# Designing a minibinder against an Actinomycetota cyclase/dehydrase

This site on a cyclase/dehydrase from Actinomycetota poses a mixed chemical problem. One helix presents greasy side chains among lysines and arginines, while nearby loops mingle prolines with more charges. A binder must cover the nonpolar surface without stranding those charges away from water or a partner.

Target sequence: MIEIERVGRVNAPISDVWTVVSDANRAPDWFSFADRTDVIEGTGVGQRRTQHGRWDGKRSEIDQEIIEFIPDKLIAWKHTAERLNGKPAPVYSSSSVFRIELEPDGDATIVRLRTLQQPADTLRKIAMKLFGTRDITRRMEDSLHRLRSAVDGS

Starting 68-residue minibinder: DEDFAEDFYEVIATLPPEVQELFAEFAAAYEDDDEEEQDRLEARLAELLDDYQDYVQEEMIRRYYASQ

Predicted complex (target, then binder):
Amino acid sequence: MIEIERVGRVNAPISDVWTVVSDANRAPDWFSFADRTDVIEGTGVGQRRTQHGRWDGKRSEIDQEIIEFIPDKLIAWKHTAERLNGKPAPVYSSSSVFRIELEPDGDATIVRLRTLQQPADTLRKIAMKLFGTRDITRRMEDSLHRLRSAVDGS
Amino acid sequence: DEDFAEDFYEVIATLPPEVQELFAEFAAAYEDDDEEEQDRLEARLAELLDDYQDYVQEEMIRRYYASQ
């Protein structure tokens, strides 16, 4: 299991932050992994989404299922499929989960972004550990930066 | 699988020799389940590999789709 984490402080109440990070339609406002996230069906746990973004000039699509949904505290999803320019992406992981964790800090909110990836085999694990972290950490840091502005407009 | 391994080692071979040597040390420590050595090497590798992570990812994707 490979875990990548970034933590940021957002100067807004936890319910305001939750309203932004839990809503797929708000992803373009803050979430640097997504240009758009579409809700396909459902609410809460079991909601299916498709995240649309870009990777290395290619259109990235990630089908997702919400697996944890605790208001003002936690939203998490697993990846159910990944595509680049409409083609199945190379498979590096047998499972991939993204988590957004909130914790109050006085009148502000501590936001934790986490990825949890189970490599498909040993060589992929080595490749992911050594070469697969910079893009994710860069997007997480940018997302936390953008989130501070996005909650001001909520 | 053999296609991923072949592509990965070909990309590693394009990196500077000192990076290739540290990768080989890390891979050996990993195969031996030597977690202390992995952690020690990872810190050194993180400094050296920072400039090559995007390159390696991009080359692996390029090679994957070229073979489709």

Initially, the binder's helices gather around target Leu123, Ile126, Leu130 and Phe131, and its fourth helix also reaches the loop containing target Pro90. All structures and binding effects here come from computational prediction, not laboratory measurement. Each candidate is made from the incumbent, the best design so far, and compared with it.

1. The Y30L, Q53M, E58Y candidate is predicted to be the weaker binder, so the starting design stays. Binder Leu30 keeps target Ile126 but loses the tyrosine's reach to Thr122 and Lys125. Binder Met53 gives up hydrogen bonds to the backbone of target Leu130 and Arg134. Binder Tyr58 removes a like charge beside target Asp56 but scarcely meets it. The losses plausibly outweigh that relief.

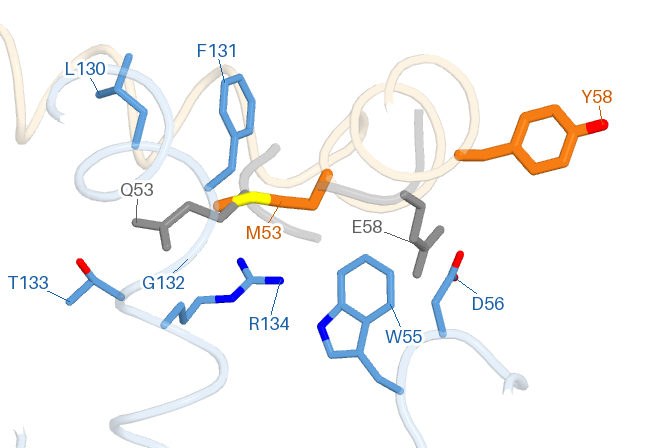
Q53M and E58Y near target Asp56, Phe131 and Arg134, with old side chains gray, new ones orange and target residues blue. In every panel, a dashed line is a polar contact in that particular model; some don't hold up in repeat predictions, and the text doesn't count them.

2. For binding, I12Y with L15T and Q53T is predicted to be strongly detrimental. The original binder residues all lie against target Phe131, so the edits may dismantle that ring's surroundings. The candidate cannot be placed reliably, leaving its new contacts unknown.

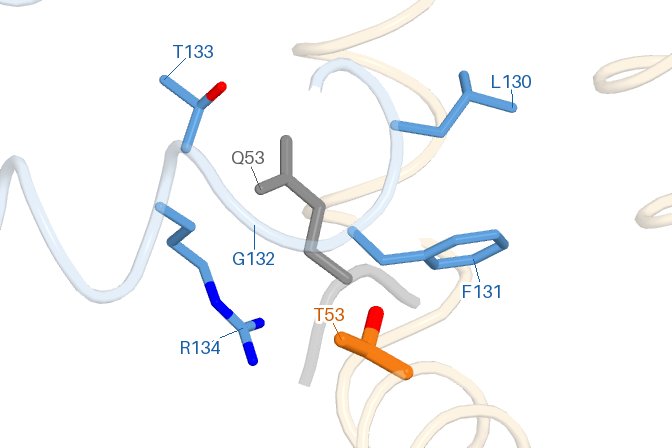
Q53T beside target Leu130, Phe131 and Arg134.

3. In the modelled complex, F8L is roughly affinity-neutral, and the incumbent stays. In the binder's first helix, Leu8 retains target Leu123 and Ala127 but loses Phe131, which binder Phe23 now touches. A smaller hydrophobe seems tolerable, perhaps because that neighbour compensates.

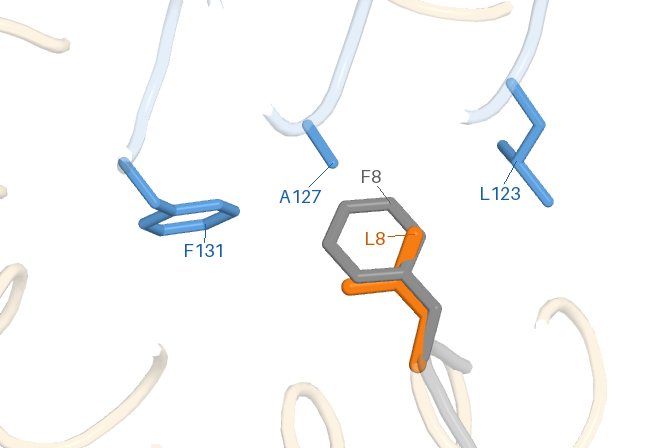
F8L beside target Leu123, Ala127 and Phe131.

4. Let's talk about Y30F, Q53R and Y64F. Together they help predicted binding and form the new incumbent. Without their hydroxyls, the rings keep their partners and gain others: binder Phe30 adds target Lys129, and binder Phe64 adds target Ala89. Binder Arg53 gives up glutamine's backbone hydrogen bonds and approaches the like-charged target Arg134, while binder Glu58 gains a salt bridge to target Lys58. Broader ring packing may drive the gain, though no edit is isolated.

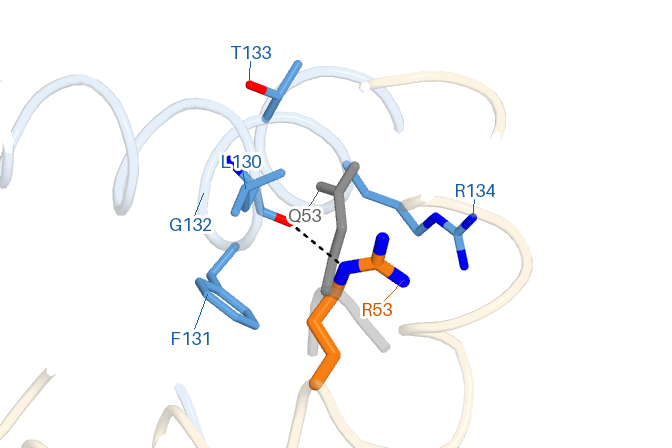
Q53R beside target Leu130, Phe131 and Arg134.

5. F4D with Y9W is predicted to weaken binding greatly. Binder Asp4 forms a salt bridge with target Arg124 but abandons Tyr92 and Leu123, which phenylalanine covers. Binder Trp9 simply keeps tyrosine's contact with target Leu123. An ion pair appears a poor exchange for buried ring surface, especially as salt bridges elsewhere disappear.

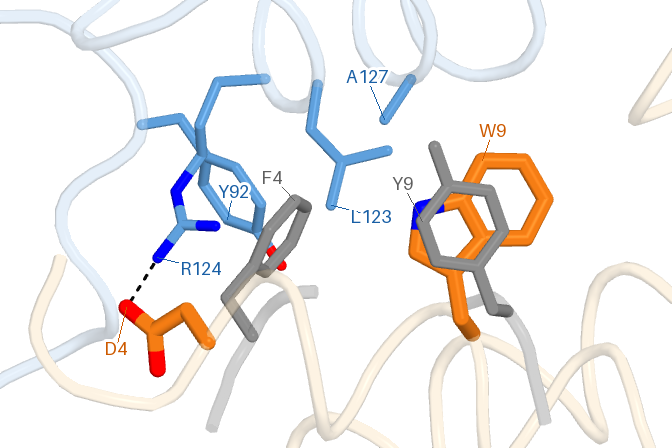
F4D and Y9W near target Tyr92, Leu123 and Arg124.

6. Built from the incumbent, the A5L, Y65R candidate is computed to be much the weaker binder. In the incumbent, binder Ala5 only grazes target Leu123, while binder Tyr65 rests on target Lys87 and hydrogen-bonds to the backbone of Pro88. Crowding by leucine or repulsion between arginine and that lysine is conceivable, but no trustworthy arrangement emerges to support either.

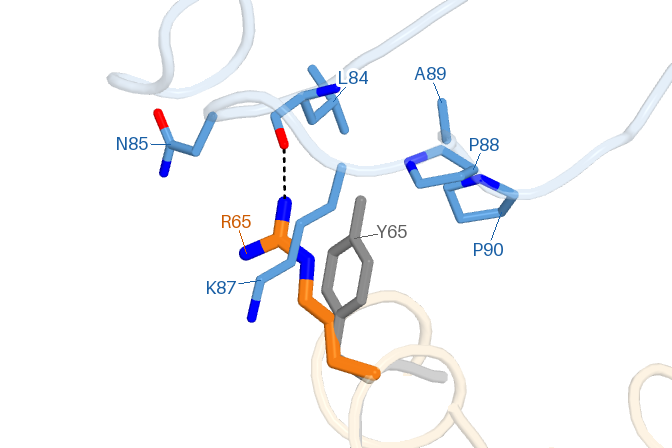
Y65R beside target Lys87, Pro88 and Pro90.

7. For binding, F8H is expected to be severely detrimental. Binder His8 gains a hydrogen bond to target Tyr92 and keeps Ala127, but loses Leu123 and Phe131. Binder Phe4 also leaves target Leu123. Since leucine is tolerated here, histidine's polarity is a likelier problem than its smaller size.

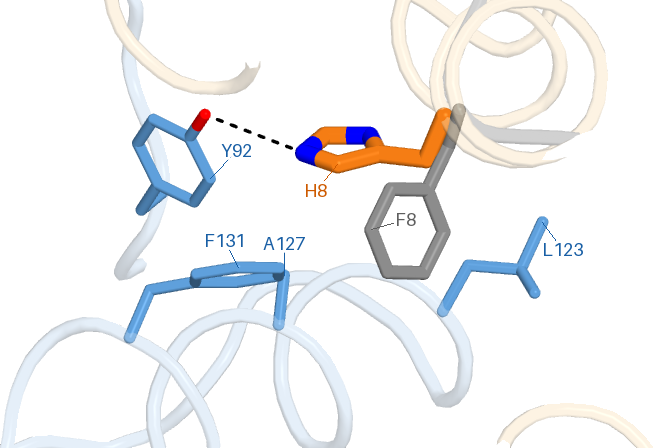
F8H among target Tyr92, Leu123, Ala127 and Phe131.

8. In the modelled complex, F4L is sharply affinity-reducing. Binder Leu4 keeps target Arg124 and picks up Pro90, but loses Tyr92 and Leu123. This lone edit suggests that greasiness is insufficient at binder position 4, where a broad, flat ring can span surfaces that a branched chain cannot.

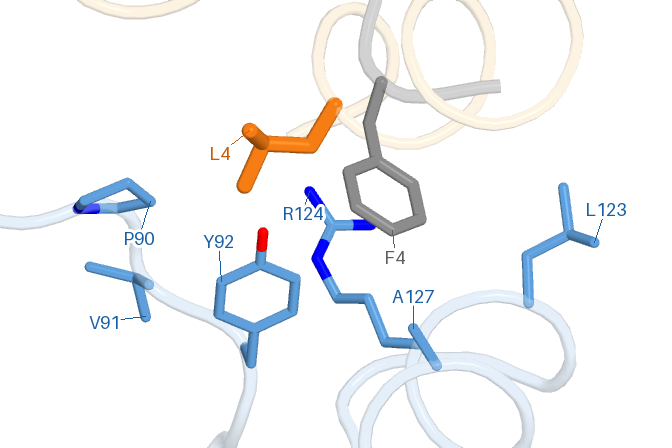
F4L among target Pro90, Tyr92, Leu123 and Arg124.

9. Consider D50E with I61Y. The pair helps predicted binding and is carried forward. Binder Glu50 preserves aspartate's salt bridge to target Arg134. In the fourth helix, binder Tyr61 trades isoleucine's contacts with target Trp55 and Pro90 for packing against Lys58 and Leu84 and a hydrogen bond to Asn85. A ring with a polar tip plausibly suits this mixed patch, although either edit could contribute.

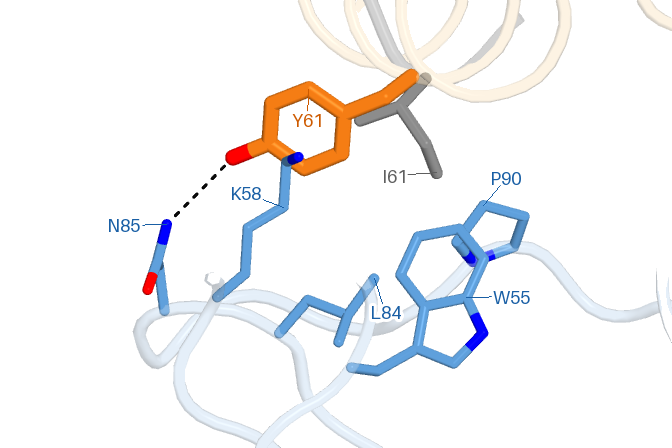
I61Y among target Trp55, Lys58, Leu84, Asn85 and Pro90.

10. A27E, E42M and Y65F together are predicted to weaken binding greatly. Binder Ala27 just brushes target Ile126, and glutamate there finds no lasting partner. Binder Met42 touches target Lys129 and Leu130 but sacrifices the salt bridge to the lysine. Binder Phe65 adds packing yet loses the hydrogen bond to target Pro88. Extra nonpolar contact apparently fails to replace these polar links.

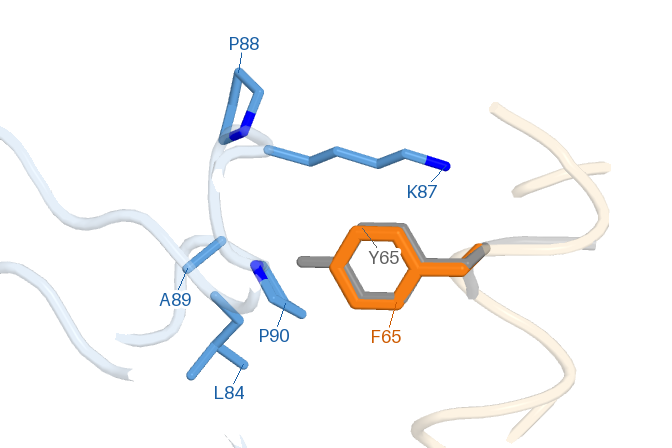
Y65F beside target Leu84, Lys87, Pro88 and Pro90.

11. The Q57K candidate is predicted to be the stronger binder and becomes the incumbent. Binder Lys57 keeps glutamine's hydrogen bond to the backbone of target Phe131, lies against that residue and Asp56, and adds salt bridges to target Asp56 and Asp135. The gain belongs to this edit alone, probably because a long, positive side chain pairs with the acids while preserving the existing bond.

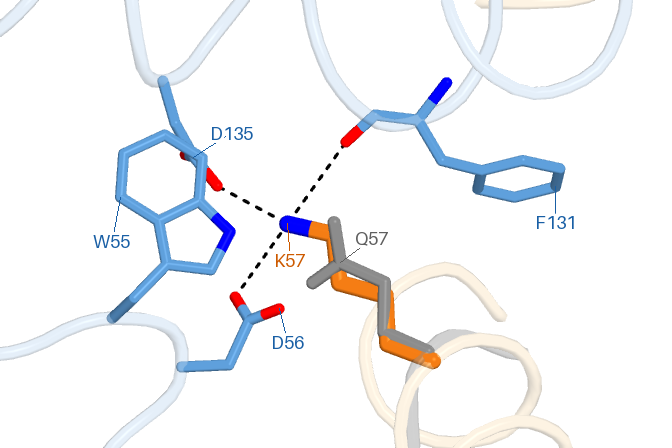
Q57K among target Asp56, Phe131 and Asp135.

12. For binding, F30Y with F64H is computed to be strongly detrimental. Restoring the hydroxyl at binder position 30 loses contact with target Lys129, while binder His64 keeps target Pro90 but loses Ala89. Both rings become more polar and cover less, which may explain the drop, though their shares cannot be separated.

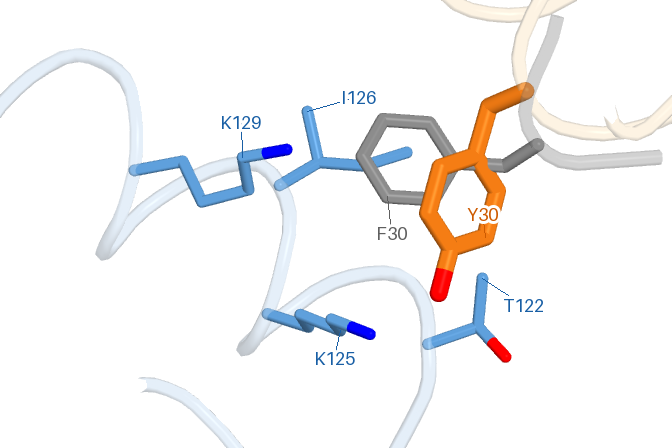
F30Y beside target Thr122, Lys125, Ile126 and Lys129.

13. In the modelled complex, F4Y with F26V is affinity-reducing. Binder Tyr4 retains all of phenylalanine's partners. In the second helix, however, binder Val26 hardly reaches target Ile126 and loses Leu130, as does binder Phe23. The contacts point toward underfilling by valine, but a cost from the new hydroxyl remains possible.

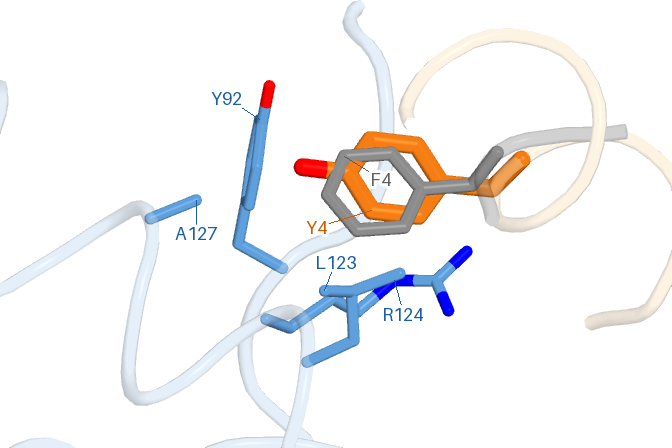
F4Y beside target Tyr92, Leu123 and Arg124.

14. Now take L45F. It hurts predicted binding badly. In the third helix, binder Phe45 touches target Leu130 just as leucine does, but binder Leu49 loses that residue and binder Arg53 stops packing against target Arg134. The bulkier ring probably disturbs its neighbours' fit.

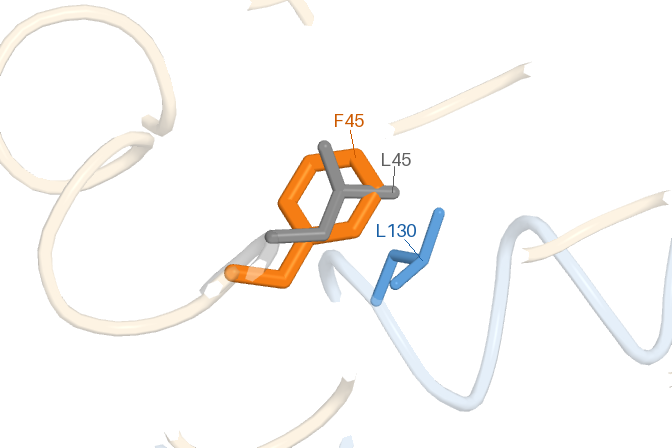
L45F beside target Leu130.

15. L45M, F64M and Y65N together are predicted to weaken binding greatly. Binder Met45 retains target Leu130, and binder Met64 keeps target Pro90 while exchanging Ala89 for Tyr92. The short binder Asn65 only skims target Lys87 and loses the bond to Pro88. Binder Glu42 also loses its salt bridge to target Lys129, so the damage may be spread across loop and helix.

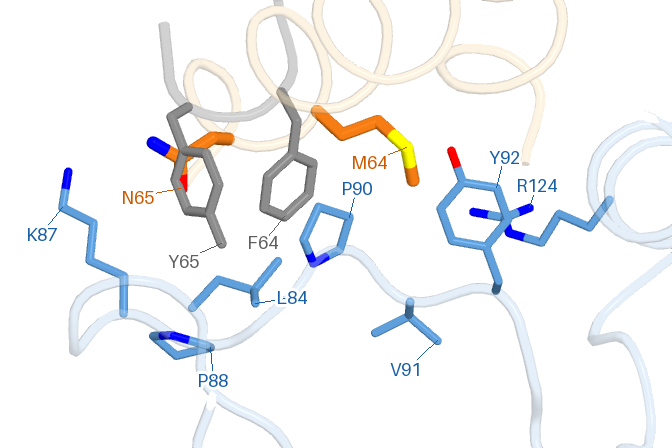
F64M and Y65N near target Lys87, Pro88, Pro90 and Tyr92.

16. The E58Q candidate is predicted to bind neither appreciably more strongly nor more weakly, and is not adopted. Binder Gln58 replaces the salt bridge to target Lys58 with a hydrogen bond. A neutral polar partner seems sufficient here.

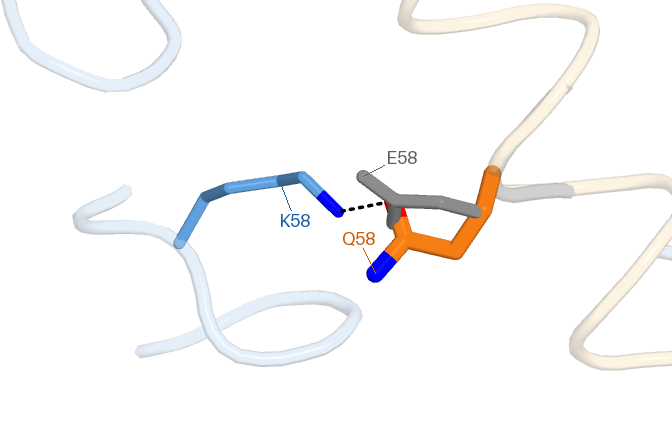
E58Q beside target Lys58.

17. For binding, F4E with F64Y is expected to be severely detrimental. Binder Glu4 pairs with target Arg124 but surrenders the ring's packing. Binder Tyr64 adds a hydrogen bond to the backbone of target Ala89, while binder Tyr61 switches its hydrogen bond from target Asn85 to Asp56. Given the lone F4L result, losing binder Phe4 is the leading suspect.

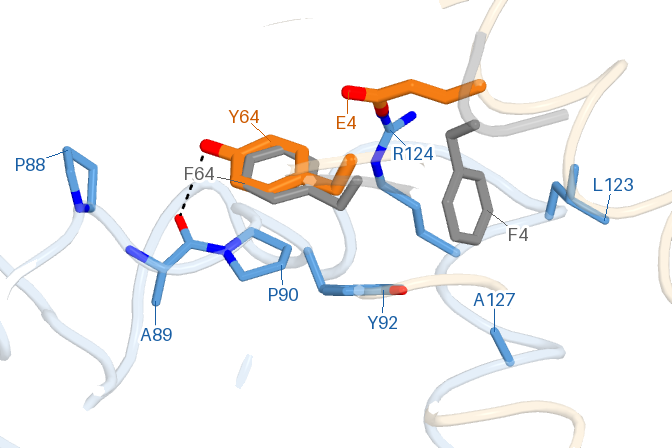
F64Y and F4E near target Ala89, Pro90, Tyr92 and Arg124.

18. In the modelled complex, F4E with E50Q is sharply affinity-reducing. Binder Glu4 again trades packing on target Tyr92, Leu123 and Arg124 for a salt bridge to the arginine. Binder Gln50 loses the bridge to target Arg134 and finds no stable replacement. Both losses could matter.

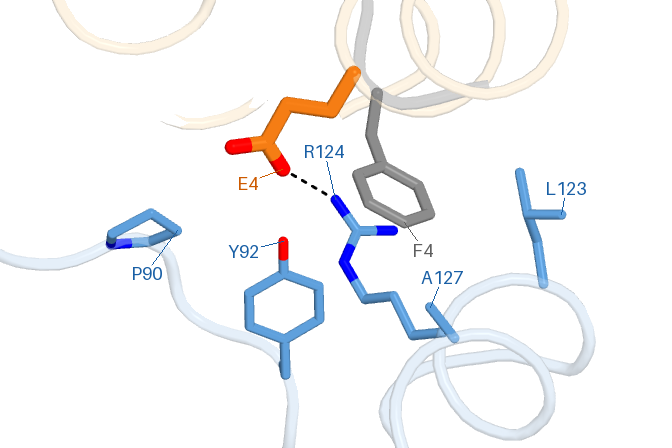
F4E among target Tyr92, Leu123 and Arg124.

19. Let's talk about R53E with Y65F. The pair hurts predicted binding. Binder Glu53 turns a like-charge encounter with target Arg134 into a salt bridge, but drops arginine's hydrogen bond to the backbone of target Leu130. Binder Phe65 again forfeits the bond to target Pro88, and binder Lys57 loses its bridges to target Asp56 and Asp135. The local charge repair seems outweighed by these losses.

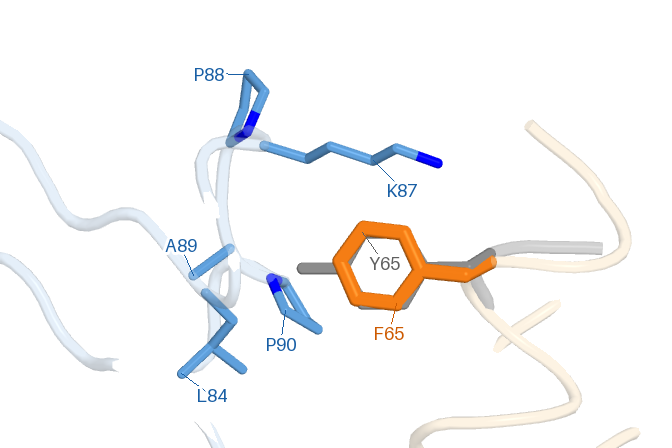
Y65F beside target Lys87, Pro88 and Pro90.

The best design overall is candidate 11, carrying Y30F, D50E, Q53R, Q57K, I61Y and Y64F. It is predicted to bind far better than the start, with a confidently modelled interface.

Final sequence: DEDFAEDFYEVIATLPPEVQELFAEFAAAFEDDDEEEQDRLEARLAELLEDYRDYVKEEMYRRFYASQ

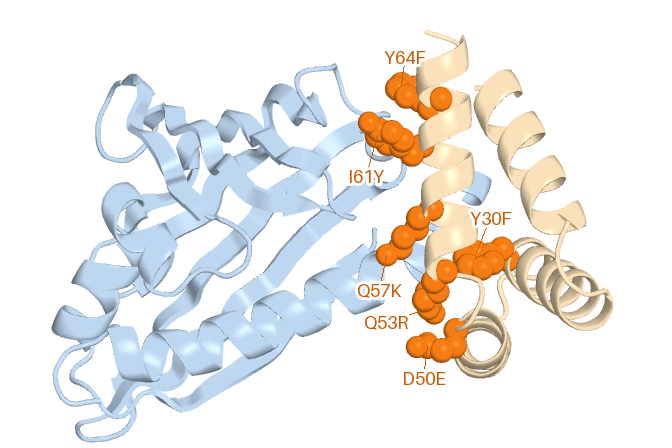
The final complex, with the target pale blue, the binder pale orange and side chains that differ from the start as orange spheres.

The predictions favor a closely fitted hydrophobic surface around the target helix. Binder Phe4 spans target Tyr92, Leu123 and Arg124, while binder position 8 accepts phenylalanine or leucine. Binder Phe23, Phe26, Phe30, Leu45 and Leu49 together cover target Ile126, Leu130 and Phe131.

Around that core, they favor lysine at binder position 57 for target Asp56 and Asp135, and a polar or acidic partner at binder position 58. On the less direct evidence of combined edits, they also favor acids at binder positions 42 and 50, facing target Lys129 and Arg134. Along the target loop, the same evidence supports hydrogen-bonding tyrosines at binder positions 61 and 65, with phenylalanine at 64.

In the binder, the predictions argue against removing the ring at 4, placing histidine at 8, enlarging 45 to phenylalanine and, less certainly, shrinking 26. A new salt bridge or hydrogen bond looks most promising when it leaves the surrounding packing and polar contacts intact.